# Fitting a Nanobody to a Ribonuclease P Protein

How do you grip a hydrophobic patch ringed by charged and polar groups? That was the problem posed by this site on the protein component of ribonuclease P from Ureaplasma diversum. A binder had to cover exposed nonpolar side chains while accommodating the lysines, arginine and amides around them.

Our target: MAKFSSLKKNEQIIEVIKKQNRVHSRDFSIYYLANQTQGLRLAISVAKKYFKKATQRNRNKRLIKAALIALDFSLNNFDLVIVLKPSFTDGDFLVLCHHLHKAIKKIISNQSTKQTKVLNHEVRKE

Our starting nanobody: EVQLVESGGGLVQAGGSLRLSCVASGITISDNIMAWYRQPPGNERDWVATINGSTLVYADSVKGRFTVSRDNAKNTLYLQMNSLEPEDTATYYCWDFPNDIWGQGTLVTVSS

Co-folded model of the target and the binder:
Amino acid sequence: MAKFSSLKKNEQIIEVIKKQNRVHSRDFSIYYLANQTQGLRLAISVAKKYFKKATQRNRNKRLIKAALIALDFSLNNFDLVIVLKPSFTDGDFLVLCHHLHKAIKKIISNQSTKQTKVLNHEVRKE
Amino acid sequence: EVQLVESGGGLVQAGGSLRLSCVASGITISDNIMAWYRQPPGNERDWVATINGSTLVYADSVKGRFTVSRDNAKNTLYLQMNSLEPEDTATYYCWDFPNDIWGQGTLVTVSS
């Protein structure tokens, strides 16, 4: 039943972001990395310099989680690091759900078209 | 306004050392996740090292030879590169994760 679990260790977060695989939305970005068998794991980055109050940061994390729970999507076996931009506000939950859903669809689309084999030639070499 | 500026690159013989600096302006980098990447000539940009709080993580190819550090008073990220090899030849970039900002790079050339 749990739709996702936490990605808490600094090393795990670094593994996701270092690959630079990401999708952007107006008020957040999502870094993603396939993890094979670990289910959907999530970290939410809410920078203190842009979101000064701890209660605000915690509320914003809860809103992202609530939106993910409310959405019907089939992404699994990914580590996600969601980064809230300074423009993020807690105003319209349905708008958040819409943008988050579009970002997830983009991740799914990007994974479907990703080739694991680089064209084996570097072809071209000459 | 917001910039990362790398410096300290140059030509060095194999076995030598260089210290790269990445000076941030317009943002404060203390406590930010920050990283070094490098782009070898004709190749894609590769991850080198990341600092996240007190956690330092390095690519296998540089472990034991490179050290990342940060000076919060100078708002500067460093990469100490020792025992350089020709394969370390690349343009080195620093990156600030929260703001998604890259520097312009500094070229390191290691001759054999």

Residues are numbered sequentially along each chain, not by an antibody scheme. All the structures and binding effects here were computed, and none was measured.

The target offered a helix bearing N10, E11, I13, I14, I17 and K18, strands bearing R22, Y31 and V83, and loops bearing Q20, A47, K49 and Y50. Each variant was built on the best design so far, which I will call the working design.

## 1. T55R/D100Y

Modeling of T55R/D100Y against the target placed it far below the working design. Binder T55 had hydrogen-bonded to target N10 and rested against N10 and E11, while binder D100 had formed a salt bridge with target R22. The variant had no reliable pose, and this pair alone could not separate the two effects.

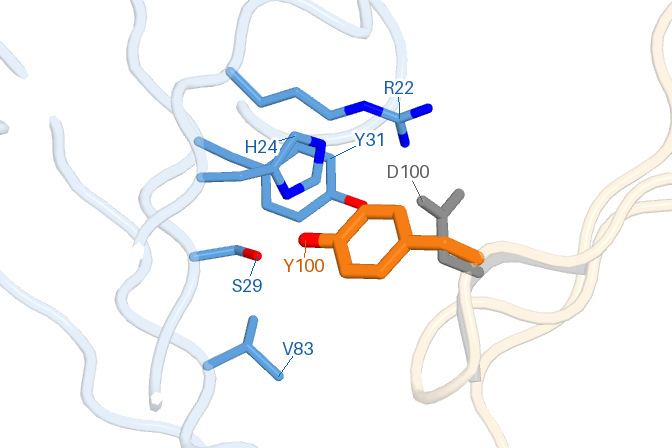
D100Y laid onto the earlier pose, with the old side chain gray, the new one orange, and target R22, H24 and Y31 among the blue residues. Here and below, any dashes link polar atoms that lie close in one sampled model; some don't hold up in repeat predictions, and the text doesn't count them.

## 2. D100V

When we put D100V into the binder, predicted affinity fell sharply. Valine cannot replace the negative charge that this CDR3 aspartate presented to target R22. The lost salt bridge was the likely cause, although no dependable structure emerged to confirm it.

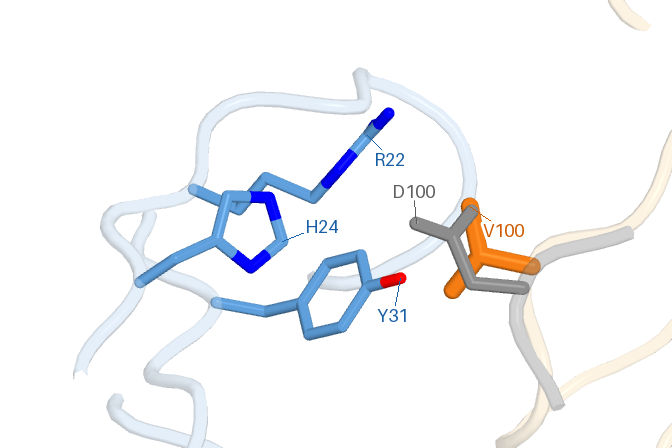
D100V beside target R22, H24 and Y31.

## 3. I33Y/D100N

For I33Y/D100N, the prediction was greatly weakened binding. Binder I33, in CDR1, had touched target I17, and tyrosine may have been too bulky there. Asparagine kept roughly the shape of D100 but removed the charge facing target R22. With the pose uncertain, either could have been responsible.

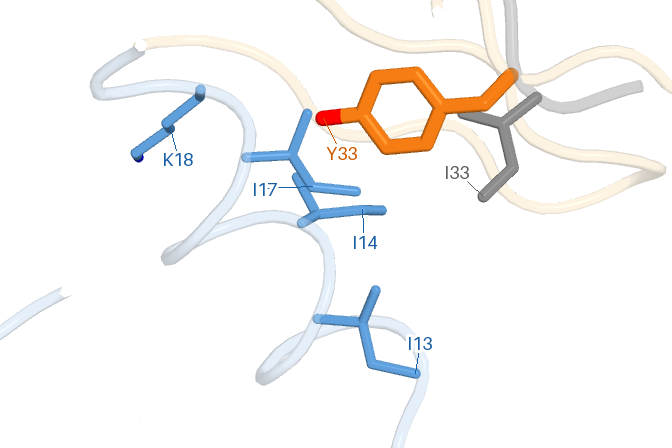
I33Y beside target I13, I14, I17 and K18.

## 4. N52E/T55V

When N52E/T55V was modeled, the complex was strongly destabilized. Both original CDR2 side chains had hydrogen-bonded to target N10. Valine lacks threonine's hydroxyl, and glutamate might have been repelled by target E11, but the variant could not be placed well enough to check either idea.

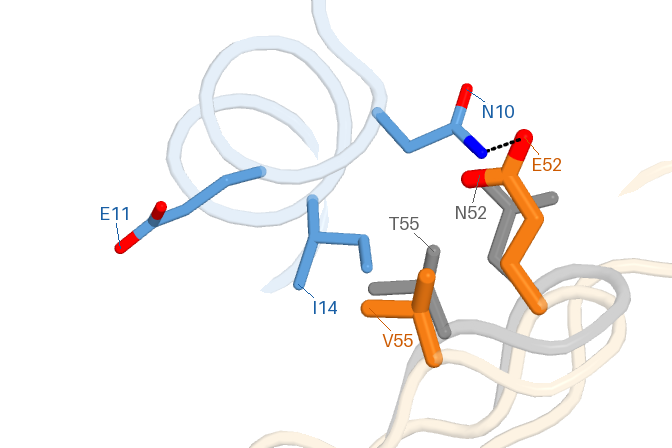
N52E/T55V near target N10, E11 and I14.

## 5. T28I

With the binder carrying T28I, affinity was expected to hold about steady. The backbone of T28, in CDR1, had hydrogen-bonded to target K49, whereas isoleucine only grazed that lysine. The bond apparently mattered little, and the working design kept T28.

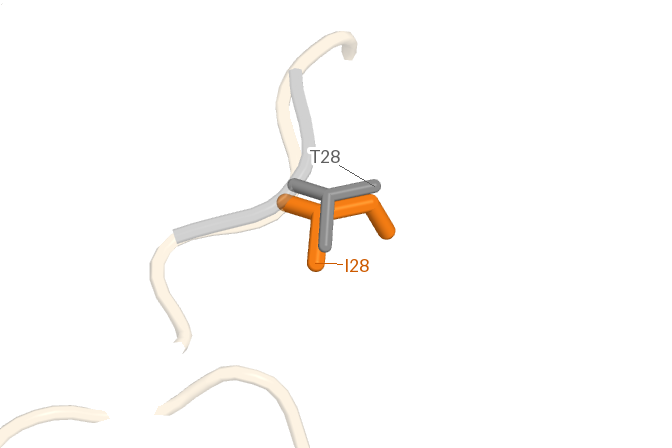
T28I, with no target residue close enough to draw.

## 6. W95R

Introduced into this binder, W95R was a major setback for predicted binding. The CDR3 tryptophan had lain against target Q20 and Y31. Arginine gave no trustworthy pose, plausibly because it replaced a broad aromatic face with a positive charge near target R22.

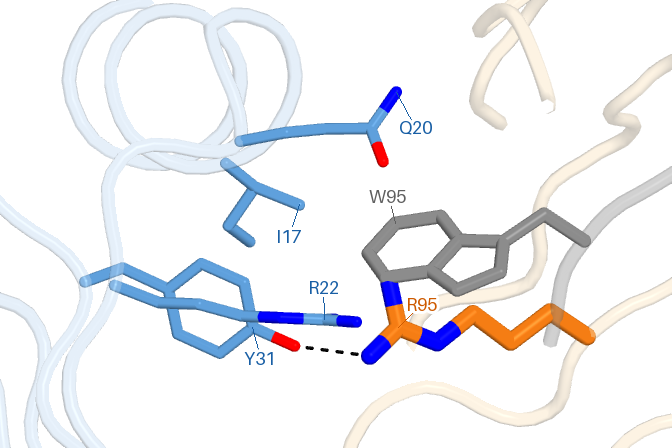
W95R among target I17, Q20, R22 and Y31.

## 7. T50P/F97M

The calculation placed T50P/F97M far below the working design. Binder T50, in CDR2, had contacted target I14, and F97, in CDR3, had nestled against target I17, Y31 and V83. Proline may have distorted the backbone, while methionine removed an aromatic ring. The new contacts were unresolved.

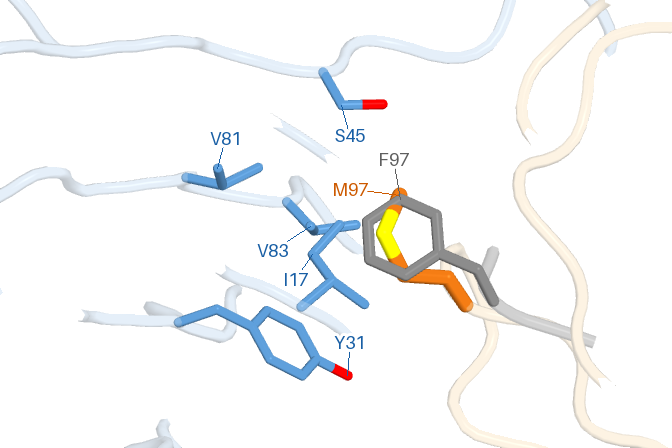
F97M among target I17, Y31, S45, V81 and V83.

## 8. T55N/W95L

When we put T55N/W95L into the binder, computed affinity dropped steeply, and no clear pose remained. Leucine offered less surface than tryptophan to target Q20 and Y31, and asparagine changed the polar group facing target N10. Either change, or both, could have caused the loss.

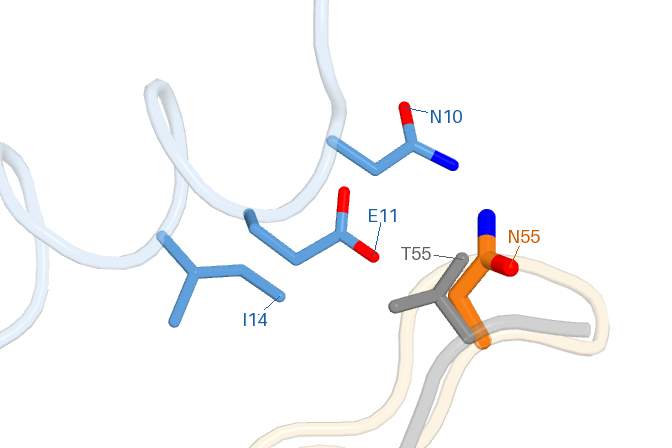
T55N laid onto the earlier pose, near target N10, E11 and I14.

## 9. T28W/F97I

The computed verdict on T28W/F97I was much weaker binding. Tryptophan added bulk where binder T28 had met target K49, and branched isoleucine replaced the flat ring lying against target I17, Y31 and V83. Losing the ring was a plausible cause, but there was no credible structure to inspect and neither mutation was tested alone.

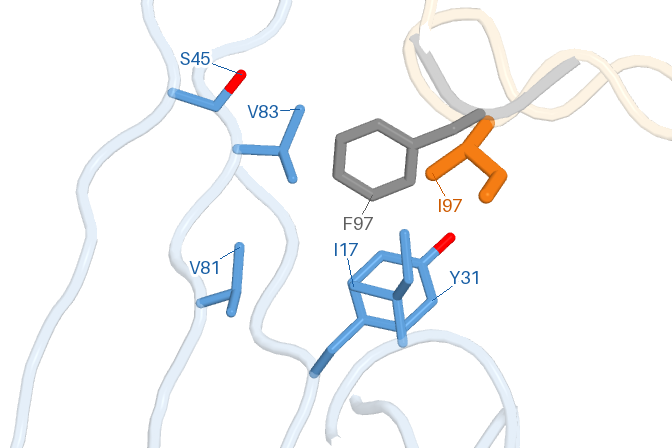
F97I laid onto the earlier pose, near target I17, Y31 and V83.

## 10. T55R

When T55R was modeled alone, the complex was severely destabilized. This mutation was therefore sufficient for a loss like that in variant 1. Its geometry was undetermined, but a long arginine probably could not fit where threonine had met target N10 and E11, even with an opposite charge nearby.

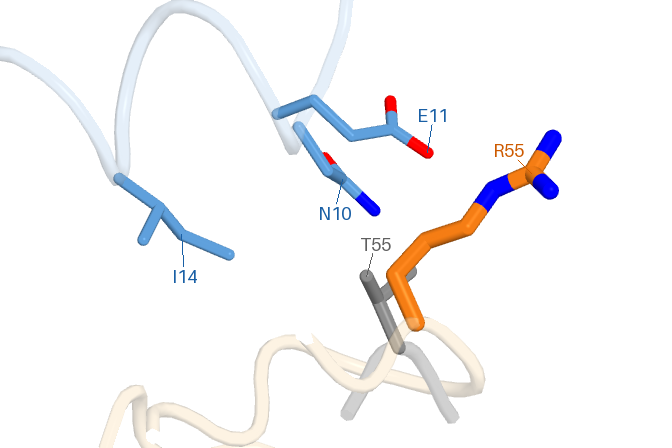
T55R beside target N10, E11 and I14.

## 11. F97M

With the binder carrying only F97M, affinity was expected to fall. Methionine still touched target I17, Y31 and V83, and binder D100 gained a hydrogen bond to target H24. A flexible chain presumably filled this patch less well than a rigid ring. The loss was milder than in variant 7, suggesting that T50P had added harm there.

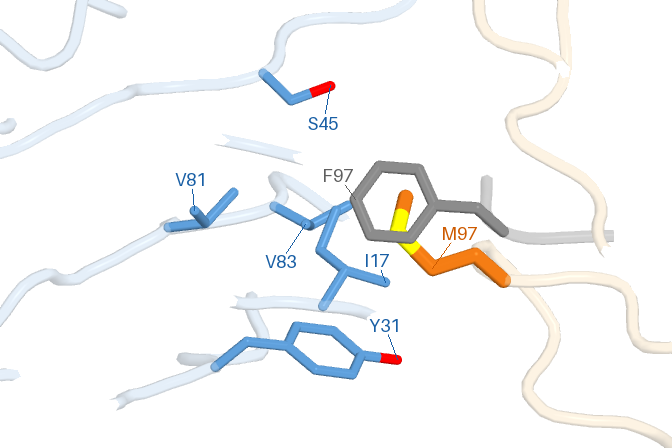
F97M with target I17, Y31, S45, V81 and V83.

## 12. F97H

Introduced into this binder, F97H was a large setback for modeled binding, and the complex had no well-defined arrangement. Histidine is aromatic, but smaller and more polar than phenylalanine. Together with the methionine result, this suggested that target I17, Y31 and V83 preferred a partner both flat and nonpolar.

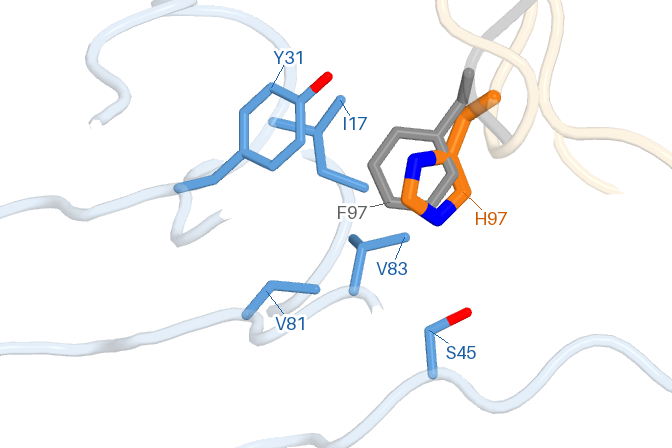
F97H facing target I17, Y31, S45, V81 and V83.

## 13. L56I

Modeling of L56I placed it above the working design, and it was carried forward. Neither side chain at this CDR2 position made lasting contact with the target, and binder T55 lost its hydrogen bond to target N10. The contacts did not explain the gain.

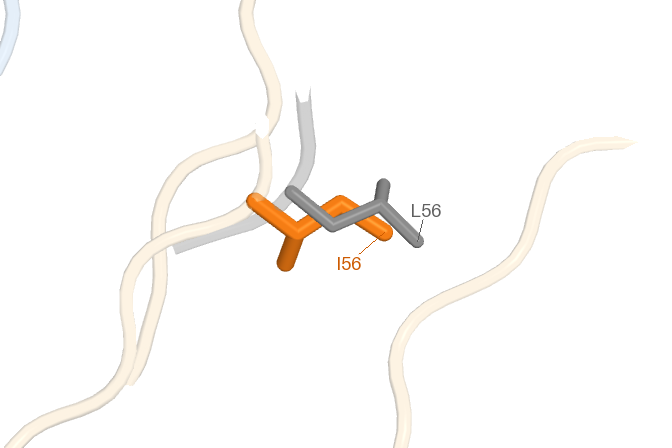
L56I, with no target residue near enough to show.

## 14. N99D

When we put N99D into the binder, predicted affinity rose, and the mutation joined the working design. Both side chains at this CDR3 position hydrogen-bonded to target Y50. Elsewhere, binder N52 lost a hydrogen bond to the backbone of target N10. Why the gain? The new negative charge may have suited nearby target K49, although no salt bridge appeared in this variant.

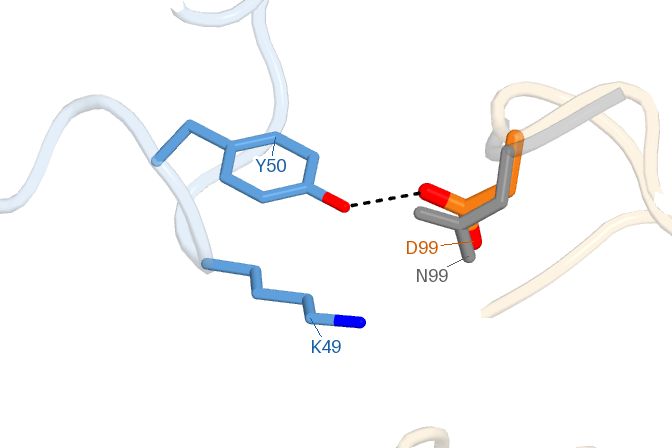
N99D beside target K49 and Y50.

## 15. N52M/P98Q

For N52M/P98Q, the prediction was improved binding, and both mutations were kept. In CDR2, methionine gave up asparagine's side-chain hydrogen bond to target N10 but retained the one from its own backbone. It also extended the packing from target N10 and I14 to I13.

In CDR3, proline had only brushed target S45, A47 and V83. Glutamine settled against A47 and hydrogen-bonded to the backbone of target L84. Binder D99 gained packing against target Y50, while binder W95 and F97 lost contact with target I17 and V81, respectively. Better helix coverage and the new hydrogen bond were both plausible benefits, but neither mutation was isolated.

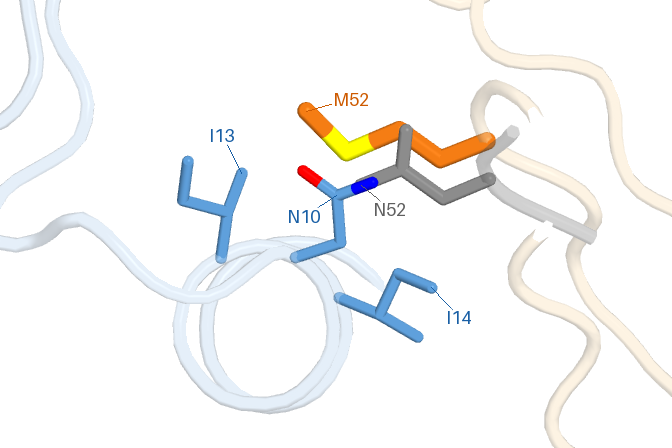
N52M beside target N10, I13 and I14.

## 16. T50V/Q98I

When T50V/Q98I was modeled, the complex was about as stable as before, and the pair was not adopted. Valine touched target I14 as threonine had. Isoleucine lost the bond to the target's L84 backbone but lay against A47 and Y50. In the binder's framework, Y37 gained packing with target K18, W47 with target K19, and D46 formed a salt bridge to K19. The gains and losses may have canceled.

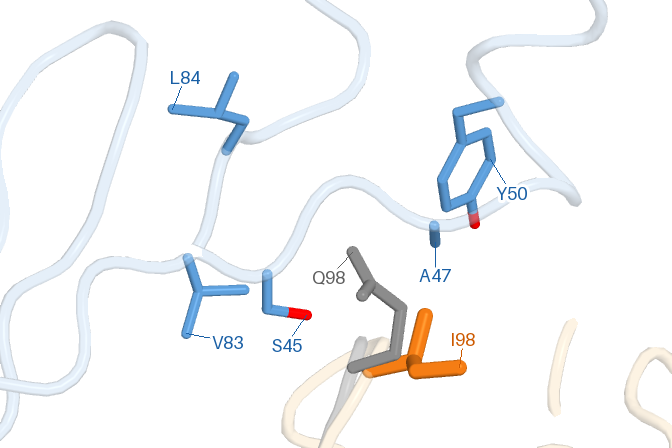
Q98I near target A47, Y50 and L84.

## 17. T55S

With the binder carrying T55S, affinity was expected to stay roughly level, so T55 remained. In the working design, threonine was again hydrogen-bonded to target N10 and touching N10 and E11. Serine stayed against N10 and bonded to E11 instead. A small hydroxyl-bearing residue seemed able to use either partner.

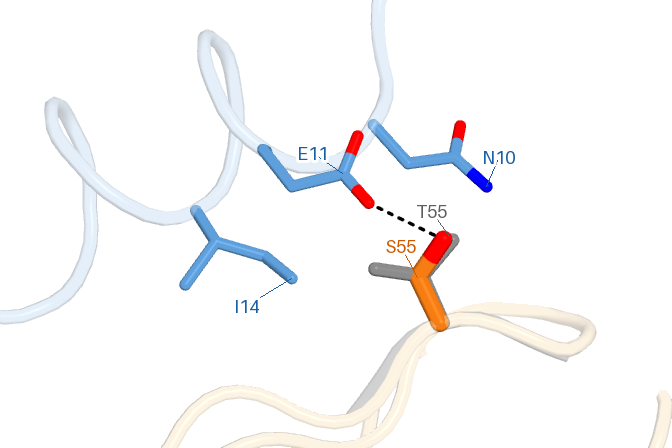
T55S beside target N10, E11 and I14.

## 18. T50S

Introduced into this binder, T50S was essentially neutral for predicted binding and was not kept. Serine still contacted target I14, suggesting that threonine's methyl group contributed little.

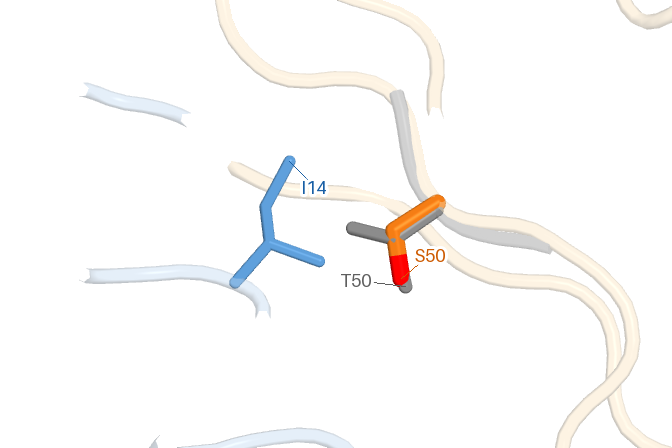
T50S next to target I14.

## 19. T55N

The calculation placed T55N below the working design. Asparagine preserved the hydrogen bond and packing with target N10 but lost contact with E11. A new salt bridge between binder D99 and target K49 evidently did not compensate. The larger amide probably fitted this end of the helix less well than threonine or serine.

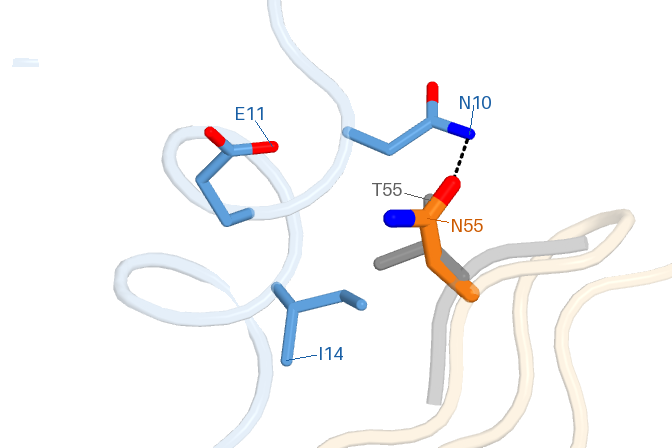
T55N near target N10, E11 and I14.

## What this target wants from a binder

The best design overall was variant 15, carrying N52M/L56I/P98Q/N99D. It was predicted to bind far better than the starting nanobody, with a confidently modeled interface.

Its sequence: EVQLVESGGGLVQAGGSLRLSCVASGITISDNIMAWYRQPPGNERDWVATIMGSTIVYADSVKGRFTVSRDNAKNTLYLQMNSLEPEDTATYYCWDFQDDIWGQGTLVTVSS

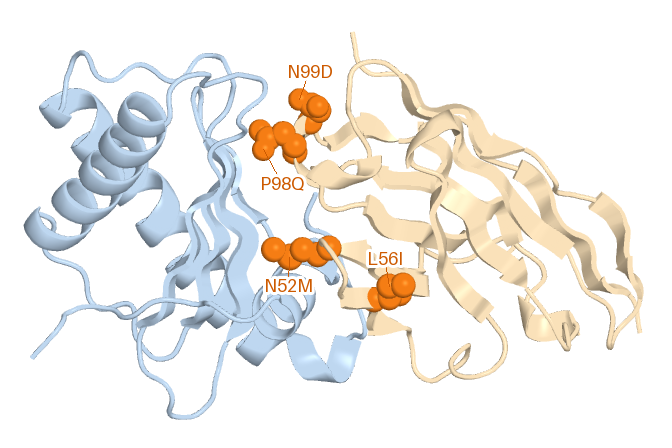
The whole final complex, with the target pale blue, the binder pale orange and the side chains changed from the start as orange spheres.

At the center, the predictions favored aromatic side chains beside an acid: binder F97 against target I17, Y31 and V83, W95 against target Q20 and Y31, and D100 paired with target R22. The binder's framework residues Y37, W47 and W102 met target K18 or Q20, though they were never varied.

Along the helix, binder I33 covered target I17, while T50 and V57 covered target I14. Here the predictions favored a small hydroxyl-bearing residue at binder position 55, tolerated serine at 50, and preferred isoleucine to leucine at 56 for reasons the contacts left open. They also favored aspartate at binder position 99, near target K49 and Y50, and, as a pair, binder M52 on the helix's isoleucines with Q98 reaching the target's L84 backbone.

The predictions argued against removing the charge at binder position 100, putting a flexible or polar substitute at 97, placing arginine at 95, or enlarging 55. They favored keeping the aromatic center and its salt bridge intact, and refining the positions around them.